Client: The target is UPF0102 protein CPS_4433 from Colwellia psychrerythraea: MLWNNKTSAKNTSSTDKGQVTESYAQQYLSKQGLRFIERNFHSRQGEIDLIMLDGDTYVFVEVKYRKSKGFGGAIAAISASKQNKVKHCITFYLHQNGLNEYNTPCRVDVVALEGDITQPQVTWLKNAF

The starting design is an 83-residue minibinder: DHFVRILRYEKRQESNPEVRRLIQRLLEVAREAARNGISFDTLYEELRRILLEAFAQTSDAEIREAIEKLKTRVNFIYLLHSQ

Here is the predicted structure of the unmutated complex.
């Protein structure tokens, strides 16, 4: 009896929390009419948290989460180093899929989640960088 | 030039004559910048300025939407190819 109960599904890790925030951002954007393509695309150059479609436009999404707003207030700007990694990773993604930046409409957005992850405040910055 | 490539693509896709004239103006600026050795950053700022000016000078929703798409294209190419 005891061994048949569903208790193991509640274990979480730091990887699971990252997946929760990315899943929340994905669901939020889907409700806004974007279509999901892929999560957690990795390359040697970097990684892309979320890839969506807005019509025929590829939307590469960086997901940021802060449990509390703290001092500093607003979501910090994406560093030049991080931007560089993201743009190289996007180029790799396009080439891997037989696409290029000249004939494929693309943009980069940020989804910032603040507060309690079960009901965060969402800020969606289109064309964030 | 990266901007010339996306602007030629966009002109081929565009049927609205006002938007086509705007794209042609952007193309002329980009081609002149290449001939005169104008920096990538300076060209970007000039293209952005022209697009913002064009947006402000029309109330036509279709033309405004086309301008926003051009701004997004220009911004992405700048992001991808800037230092």
């Amino acid at each position: 009896m005891l061994w048949n109960n569903k208790t193991s599904a509640k274990n979480t890790s730091s990887t699971d929390k990252g997946q929760v925030t990315e899943s929340y951002a994905q669901q939020y954007l889907s409700k806004q009419g974007l279509r999901f393509i892929e999560r957690n695309f990795h390359s040697r150059q970097g990684e892309i948290d979320l890839i969506m479609l807005d019509g025929d436009t590829y939307v590469f999404v960086e997901v940021k989460y802060r449990k509390s707003k703290g001092f500093g207030g607003a979501i910090a700007a994406i560093s030049a180093s991080k931007q560089n990694k993201v743009k190289h990773c996007i180029t790799f993604y396009l080439h891997q899929n037989g696409l290029n930046e000249y004939n494929t409409p693309c943009r980069v957005d940020v989804v910032a989640l603040e507060g309690d992850i079960t009901q965060p405040q969402v800020t969606w910055l289109k064309n964030a960088f | 030039d990266h901007f010339v490539r996306i602007l030629r693509y966009e002109k081929r896709q565009e049927s609205n004559p006002e938007v086509r004239r705007l794209i042609q103006r952007l193309l002329e600026v980009a081609r002149e910048a290449a001939r005169n050795g104008i920096s990538f950053d300076t060209l970007y700022e000039e293209l952005r300025r022209i697009l913002l000016e064009a947006f402000a000078q029309t109330s036509d929703a279709e033309i405004r939407e086309a301008i926003e798409k051009l701004k997004t294209r220009v911004n992405f190419i700048y992001l991808l190819h800037s230092q």

Where does it sit?

Consultant: Binder helix 4 lies along the target's helical K87 and I90, strand residues C106 to V108, and loops bearing E101 and F129. Binder helix 1 meets the target's Y102 and N103. All structures and binding effects here are computed, not measured.

Client: Binder F76, in helix 4, rests on the target's I90, C106 and R107. Is this binder improved by F76M?

Consultant: It appears not; predicted binding hardly changes. Methionine keeps C106 and R107 but loses I90, which binder L80 picks up, perhaps compensating. The starting design remains the running best.

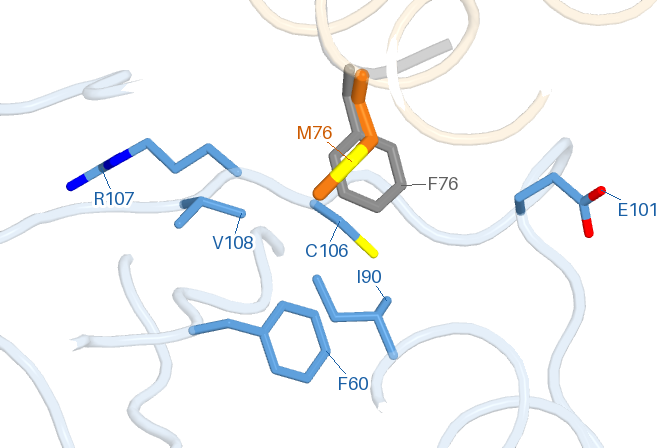
F76M near the target's I90, C106 and R107, with the old side chain gray, the new one orange and target residues blue. The close-ups each come from a single predicted structure, whose polar contacts are dashed; the description keeps to bonds found in a majority of the models.

Client: Binder I6, in helix 1, touches the target's Y102. Tell me whether I6A affects binding.

Consultant: It seems to: predicted binding improves greatly, making this the running best. Alanine still touches Y102. Binder R73 now packs there too and hydrogen-bonds to the target's T104 backbone, though some contacts elsewhere lapse. The smaller side chain may let Y102 settle between the binder's helices.

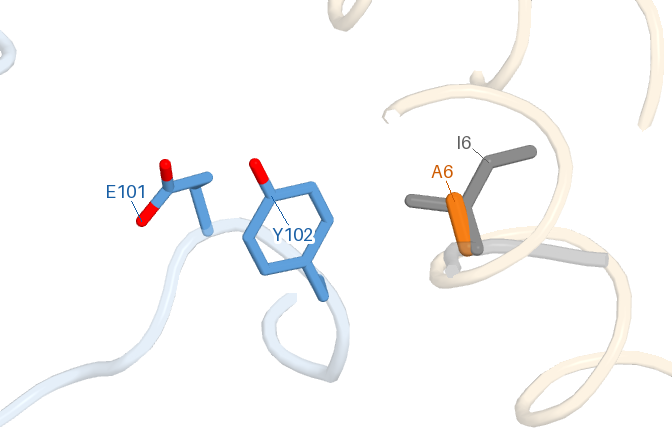
I6A beside the target's E101 and Y102.

Client: The binder's terminal Q83 has no lasting target contact. Is binding lower or higher after Q83N?

Consultant: Neither; it is predicted to be essentially the same. Asparagine also stays clear, and although binder R73 loses its bond to target T104, that seems to matter little. The mutation is not kept.

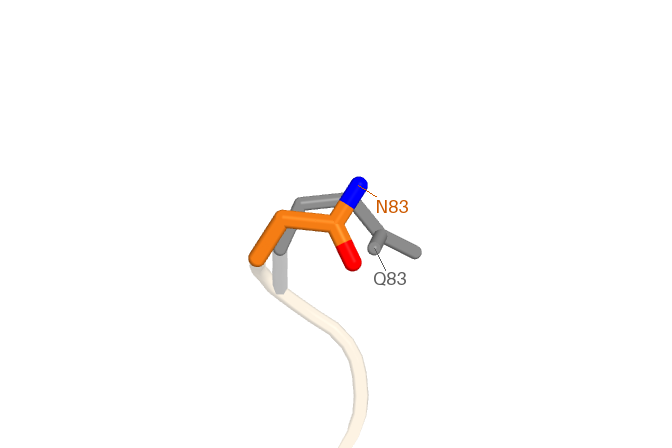
Q83N, with no target residue close enough to draw.

Client: Binder S15 sits in a loop off the interface. Is the binder improved by S15T?

Consultant: It appears not; the prediction is about level. Threonine's extra methyl finds nothing on the target, and serine stays.

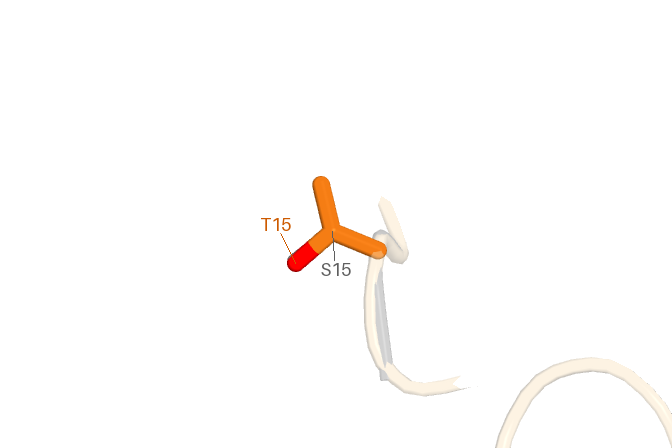
S15T, with no target residue in range.

Client: Binder E18, in helix 2, also lacks a stable contact. Tell me whether E18T affects binding.

Consultant: It doesn't appear to in the prediction. The lost charge is probably too remote to matter, and the running best stands.

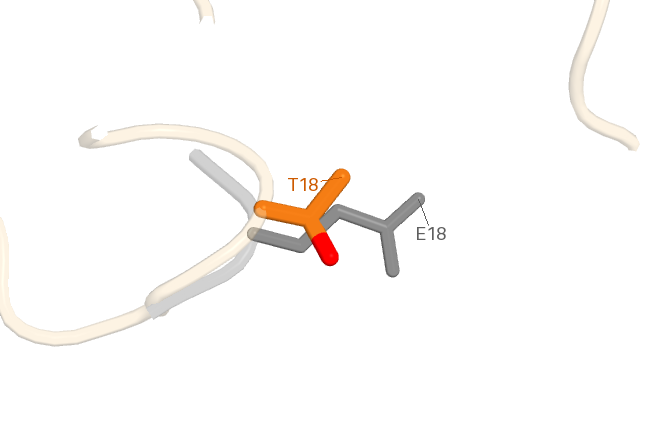
E18T, with no target residue nearby.

Client: Binder I77, in helix 4, leans on the target's Y102. Is binding lower or higher after I77F?

Consultant: Much lower, by prediction, and the variant has no reliable placement on the target. A rigid ring may be too bulky beside Y102, so isoleucine stays.

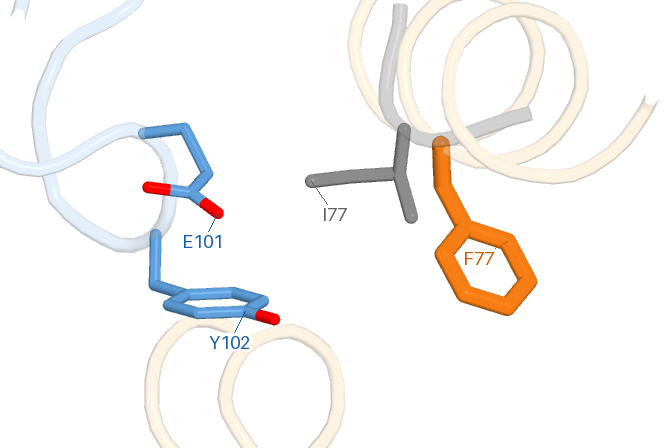
I77F overlaid on the earlier pose, beside the target's E101 and Y102.

Client: Binder R5 touches target Y102; L79 touches K87, V108 and F129; L80 touches K87 and E101; and S82's backbone bonds to K87. Is the binder improved by R5D, L79I, L80Y and S82H together?

Consultant: It appears not; predicted binding worsens sharply, with no dependable fit, and none is kept. Tyrosine might crowd the space by target K87, but no single mutation can be blamed.

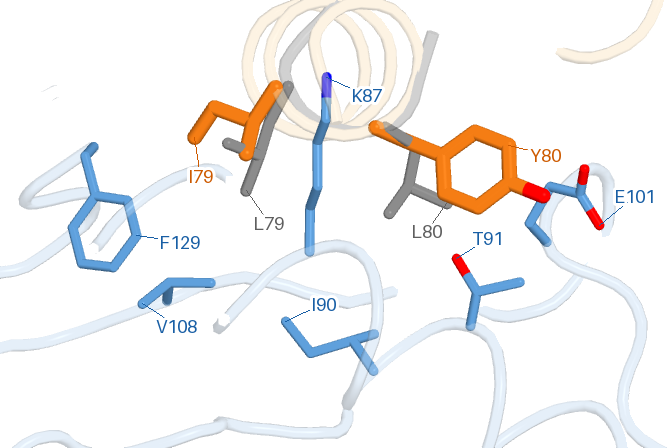
L79I and L80Y overlaid on the earlier pose, near the target's K87, I90, E101 and F129.

Client: Tell me whether L80R alone affects binding, given that this binder leucine lies against the target's K87 and E101.

Consultant: It seems to: predicted binding weakens greatly, and the docking becomes uncertain. Arginine could in principle pair with E101, but it puts a long, charged group near K87. A compact hydrophobic side chain probably suits better, and leucine stays.

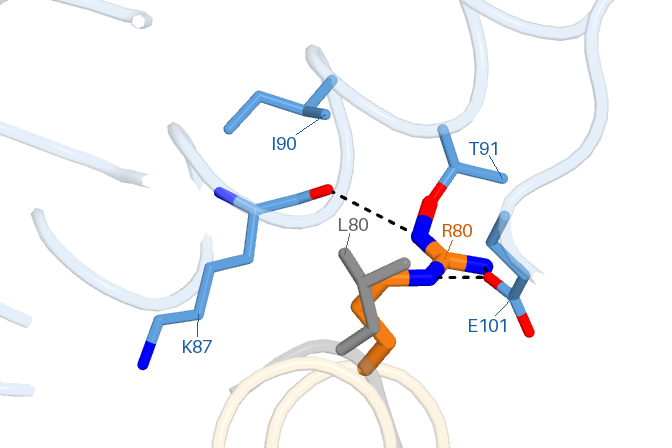
L80R among the target's K87, I90, T91 and E101.

Client: Binder T72 touches target R107 and bonds to N127, while N75 bonds to F129's backbone. L79 contacts K87, V108 and F129, and S82 contacts K87. Is binding lower or higher after T72H, N75Y, L79Q and S82D?

Consultant: Far lower in the prediction, with no convincing complex, so all are dropped. Disturbed hydrogen bonds or a polar glutamine on a hydrophobic patch could contribute, but their effects cannot be separated.

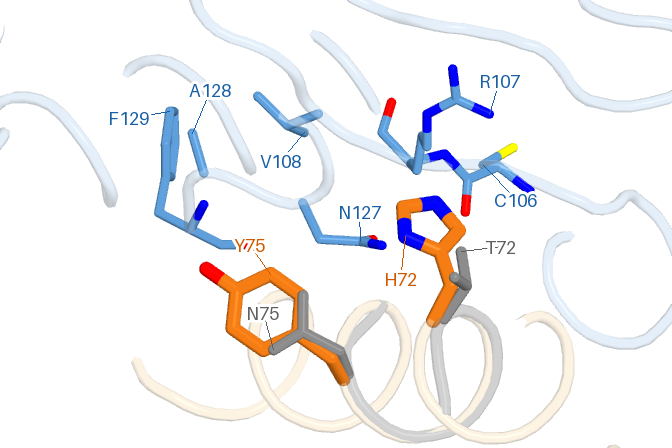
T72H and N75Y overlaid on the earlier pose, near the target's R107, N127 and F129.

Client: Binder R5, A6 and R73 touch target Y102, and R73 bonds to the backbone of E101, Y102 and T104. L80 meets K87 and E101. Is the binder improved by R5V, A6R, R73K and L80F?

Consultant: It appears not; predicted binding falls steeply, and no clear arrangement emerges. Lysine cannot reproduce arginine's spread of hydrogen bonds, and positions 6 and 80 gain bulk. Any of these might hurt; the running best holds.

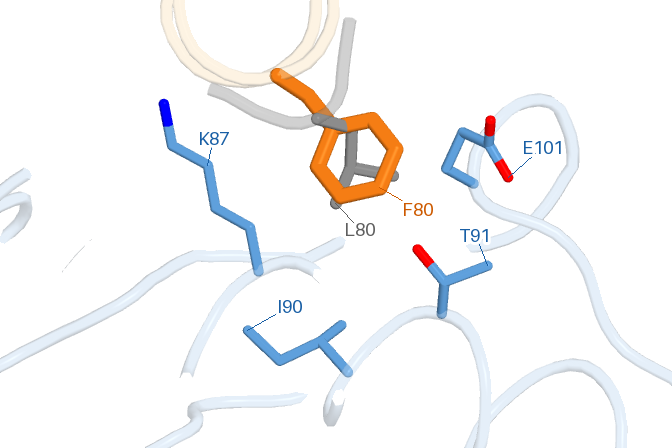
L80F near the target's K87, I90, T91 and E101.

Client: Binder H2 bonds to target Y102, R5 packs against it, Y9 touches N103, and R73 grips that loop's backbone. Tell me whether H2V, R5L, Y9W and R73H together affect binding.

Consultant: They seem to: predicted binding is much weaker, with no trustworthy placement, and the variant is discarded. Histidine may be too short to replace R73, though the other mutations could share responsibility.

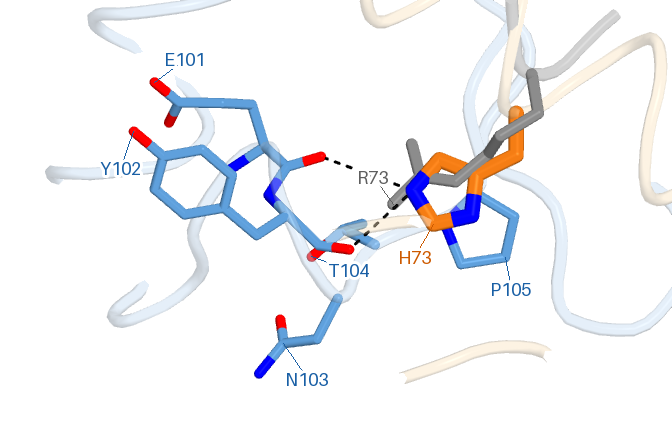
R73H beside the target's loop from E101 to P105.

Client: Binder L79, in helix 4, packs against the target's K87, V108 and F129. Is binding lower or higher after L79F alone?

Consultant: Higher, by prediction, and this becomes the running best. Phenylalanine keeps those contacts, reaches the target's Q83 and V86, and its backbone bonds to K87, while binder R73 lets go of target T104. The ring likely fills a hydrophobic hollow that leucine only partly occupies.

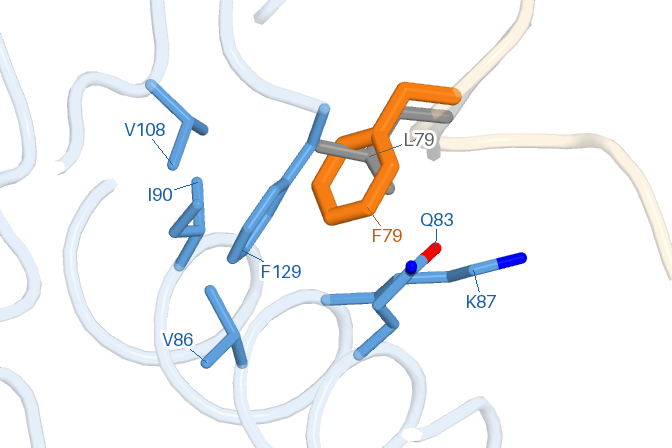
L79F among the target's Q83, V86, K87, V108 and F129.

Client: Binder A6 touches target Y102, N75 bonds to F129's backbone, F76 rests on I90 and C106, and F79 occupies that hollow. Is the binder improved by A6M, N75L, F76L and F79K?

Consultant: It appears not; predicted binding is far worse and the fit unresolved, so none carries forward. Lysine brings charge into a greasy site near target K87, and leucine cannot make asparagine's side-chain hydrogen bonds, but neither effect is isolated.

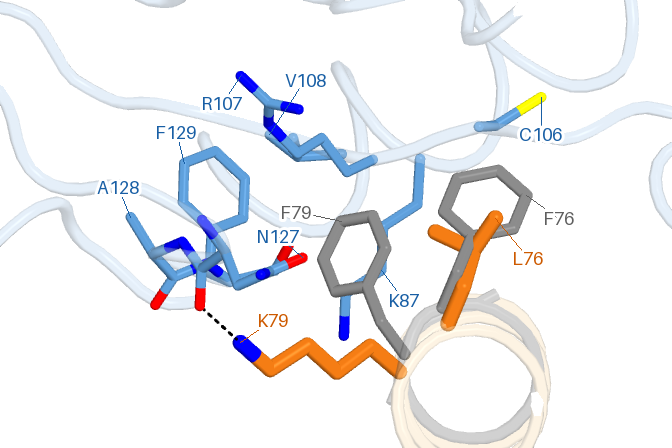
F79K and F76L near the target's K87, C106, V108 and F129.

Client: Binder R5, in helix 1, lies against the target's Y102. Tell me whether R5L alone affects binding.

Consultant: It doesn't appear to; the prediction barely moves. Leucine also packs on Y102, suggesting that this contact needs no positive charge. Arginine is retained.

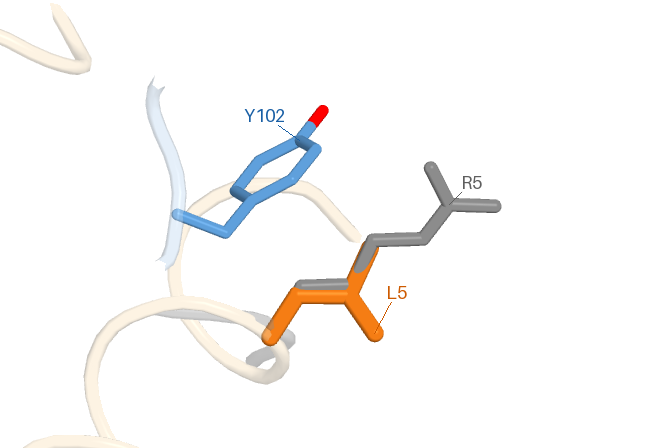
R5L beside the target's Y102.

Client: In the running best, binder Q83 only grazes target K87. Is binding lower or higher after Q83N here?

Consultant: Neither; predicted binding is essentially the same. Asparagine brushes K87 just as lightly, and the mutation is left out.

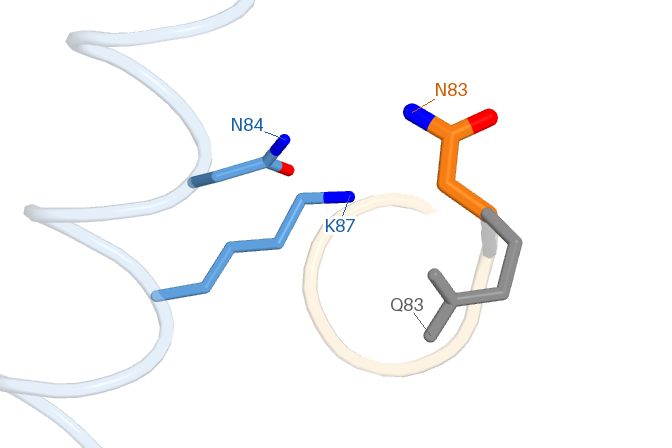
Q83N near the target's N84 and K87.

Client: Binder S82, just past helix 4, bonds through its backbone to target K87. Is the binder improved by S82Y?

Consultant: It appears not; predicted binding drops heavily, with no settled position on the target. A backbone contact doesn't explain that by itself, though a large ring might disturb the helix end. Serine stays.

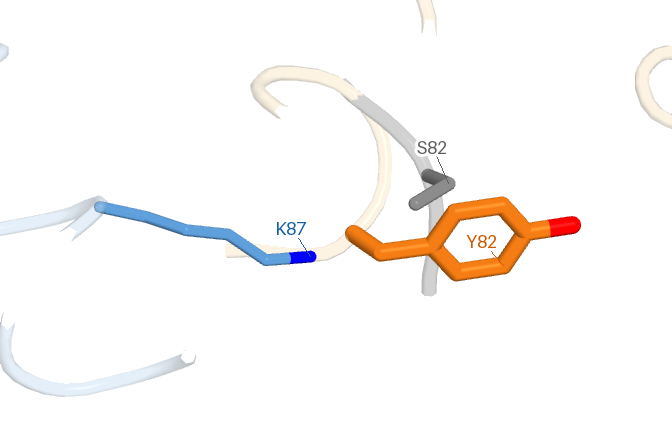
S82Y overlaid on the earlier pose, beside the target's K87.

Client: Binder E18 and K69 have no lasting target contact, and binder Q83 skims target K87. F79 touches the target's Q83, V86, K87, V108 and F129. Tell me whether E18T, K69H, F79W and Q83N together affect binding.

Consultant: They seem to: predicted binding improves, and all four enter the running best. Tryptophan adds packing on target I90 and a hydrogen bond to target Q83, plausibly through its ring NH. H69, in helix 4, reaches target P105. Binder T18 and N83 stay clear and were neutral alone, so W79, H69 or both probably account for the gain.

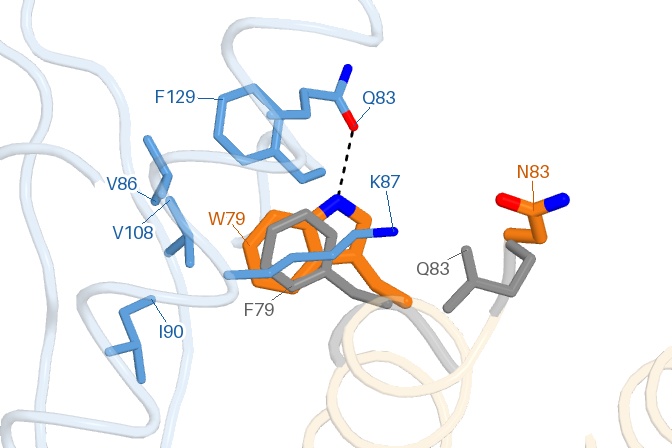
F79W and binder Q83N near the target's Q83, V86, K87, I90 and F129.

Client: Binder F3 and K71 lie off the interface, H69 touches target P105, and W79 fills the hollow and bonds to target Q83. Is binding lower or higher after F3Y, H69Y, K71R and W79L?

Consultant: Lower, as predicted here, so the running best stands. Y3 and R71 stay clear, and Y69 still touches P105. Leucine gives up the target's Q83, V86 and I90, and binder Y9 loses its hold on Y102 and its bond to N103. The emptier hollow is a likely cause, though not an isolated one.

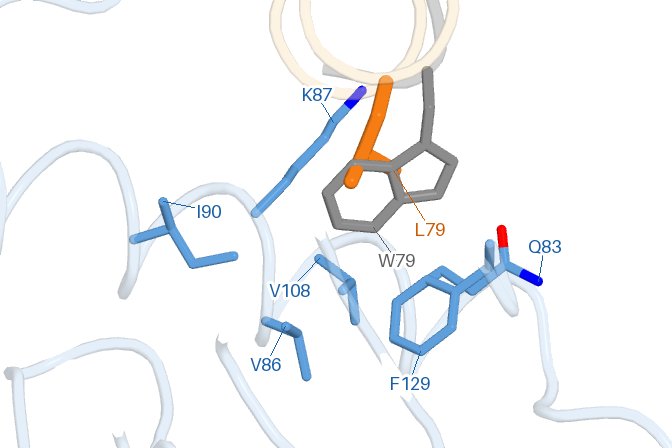
W79L among the target's Q83, V86, K87, I90, V108 and F129.

Client: Which design is best overall?

Consultant: The one carrying I6A, E18T, K69H, L79W and Q83N, predicted to bind far better than the start, with a confidently modelled interface: DHFVRALRYEKRQESNPTVRRLIQRLLEVAREAARNGISFDTLYEELRRILLEAFAQTSDAEIREAIEHLKTRVNFIYWLHSN

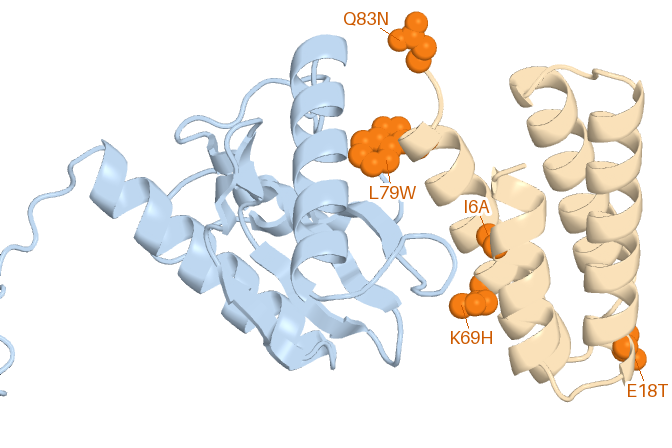
The final complex, target pale blue and binder pale orange, with side chains that differ from the start as orange spheres.

Client: What does this target want from a binder?

Consultant: The predictions favor a large aromatic at binder position 79, filling the hollow formed by the target's V86, K87, I90, V108 and F129. Around target Y102, they favor small alanine at binder position 6 and isoleucine at 77. Position 76 accepts hydrophobic phenylalanine or methionine, and 5 accepts arginine or leucine.

The best design also keeps binder R73 and N75 bonded to the target's backbone, H2 to Y102 and H81 to E101, though none is tested alone. Conservative changes at binder positions 15, 18 and 83 matter little.

Avoid phenylalanine at 77, arginine at 80 and tyrosine at 82, each predicted to be very damaging by itself. The predictions favor keeping compact isoleucine, leucine and serine there, and placing the bulk at 79.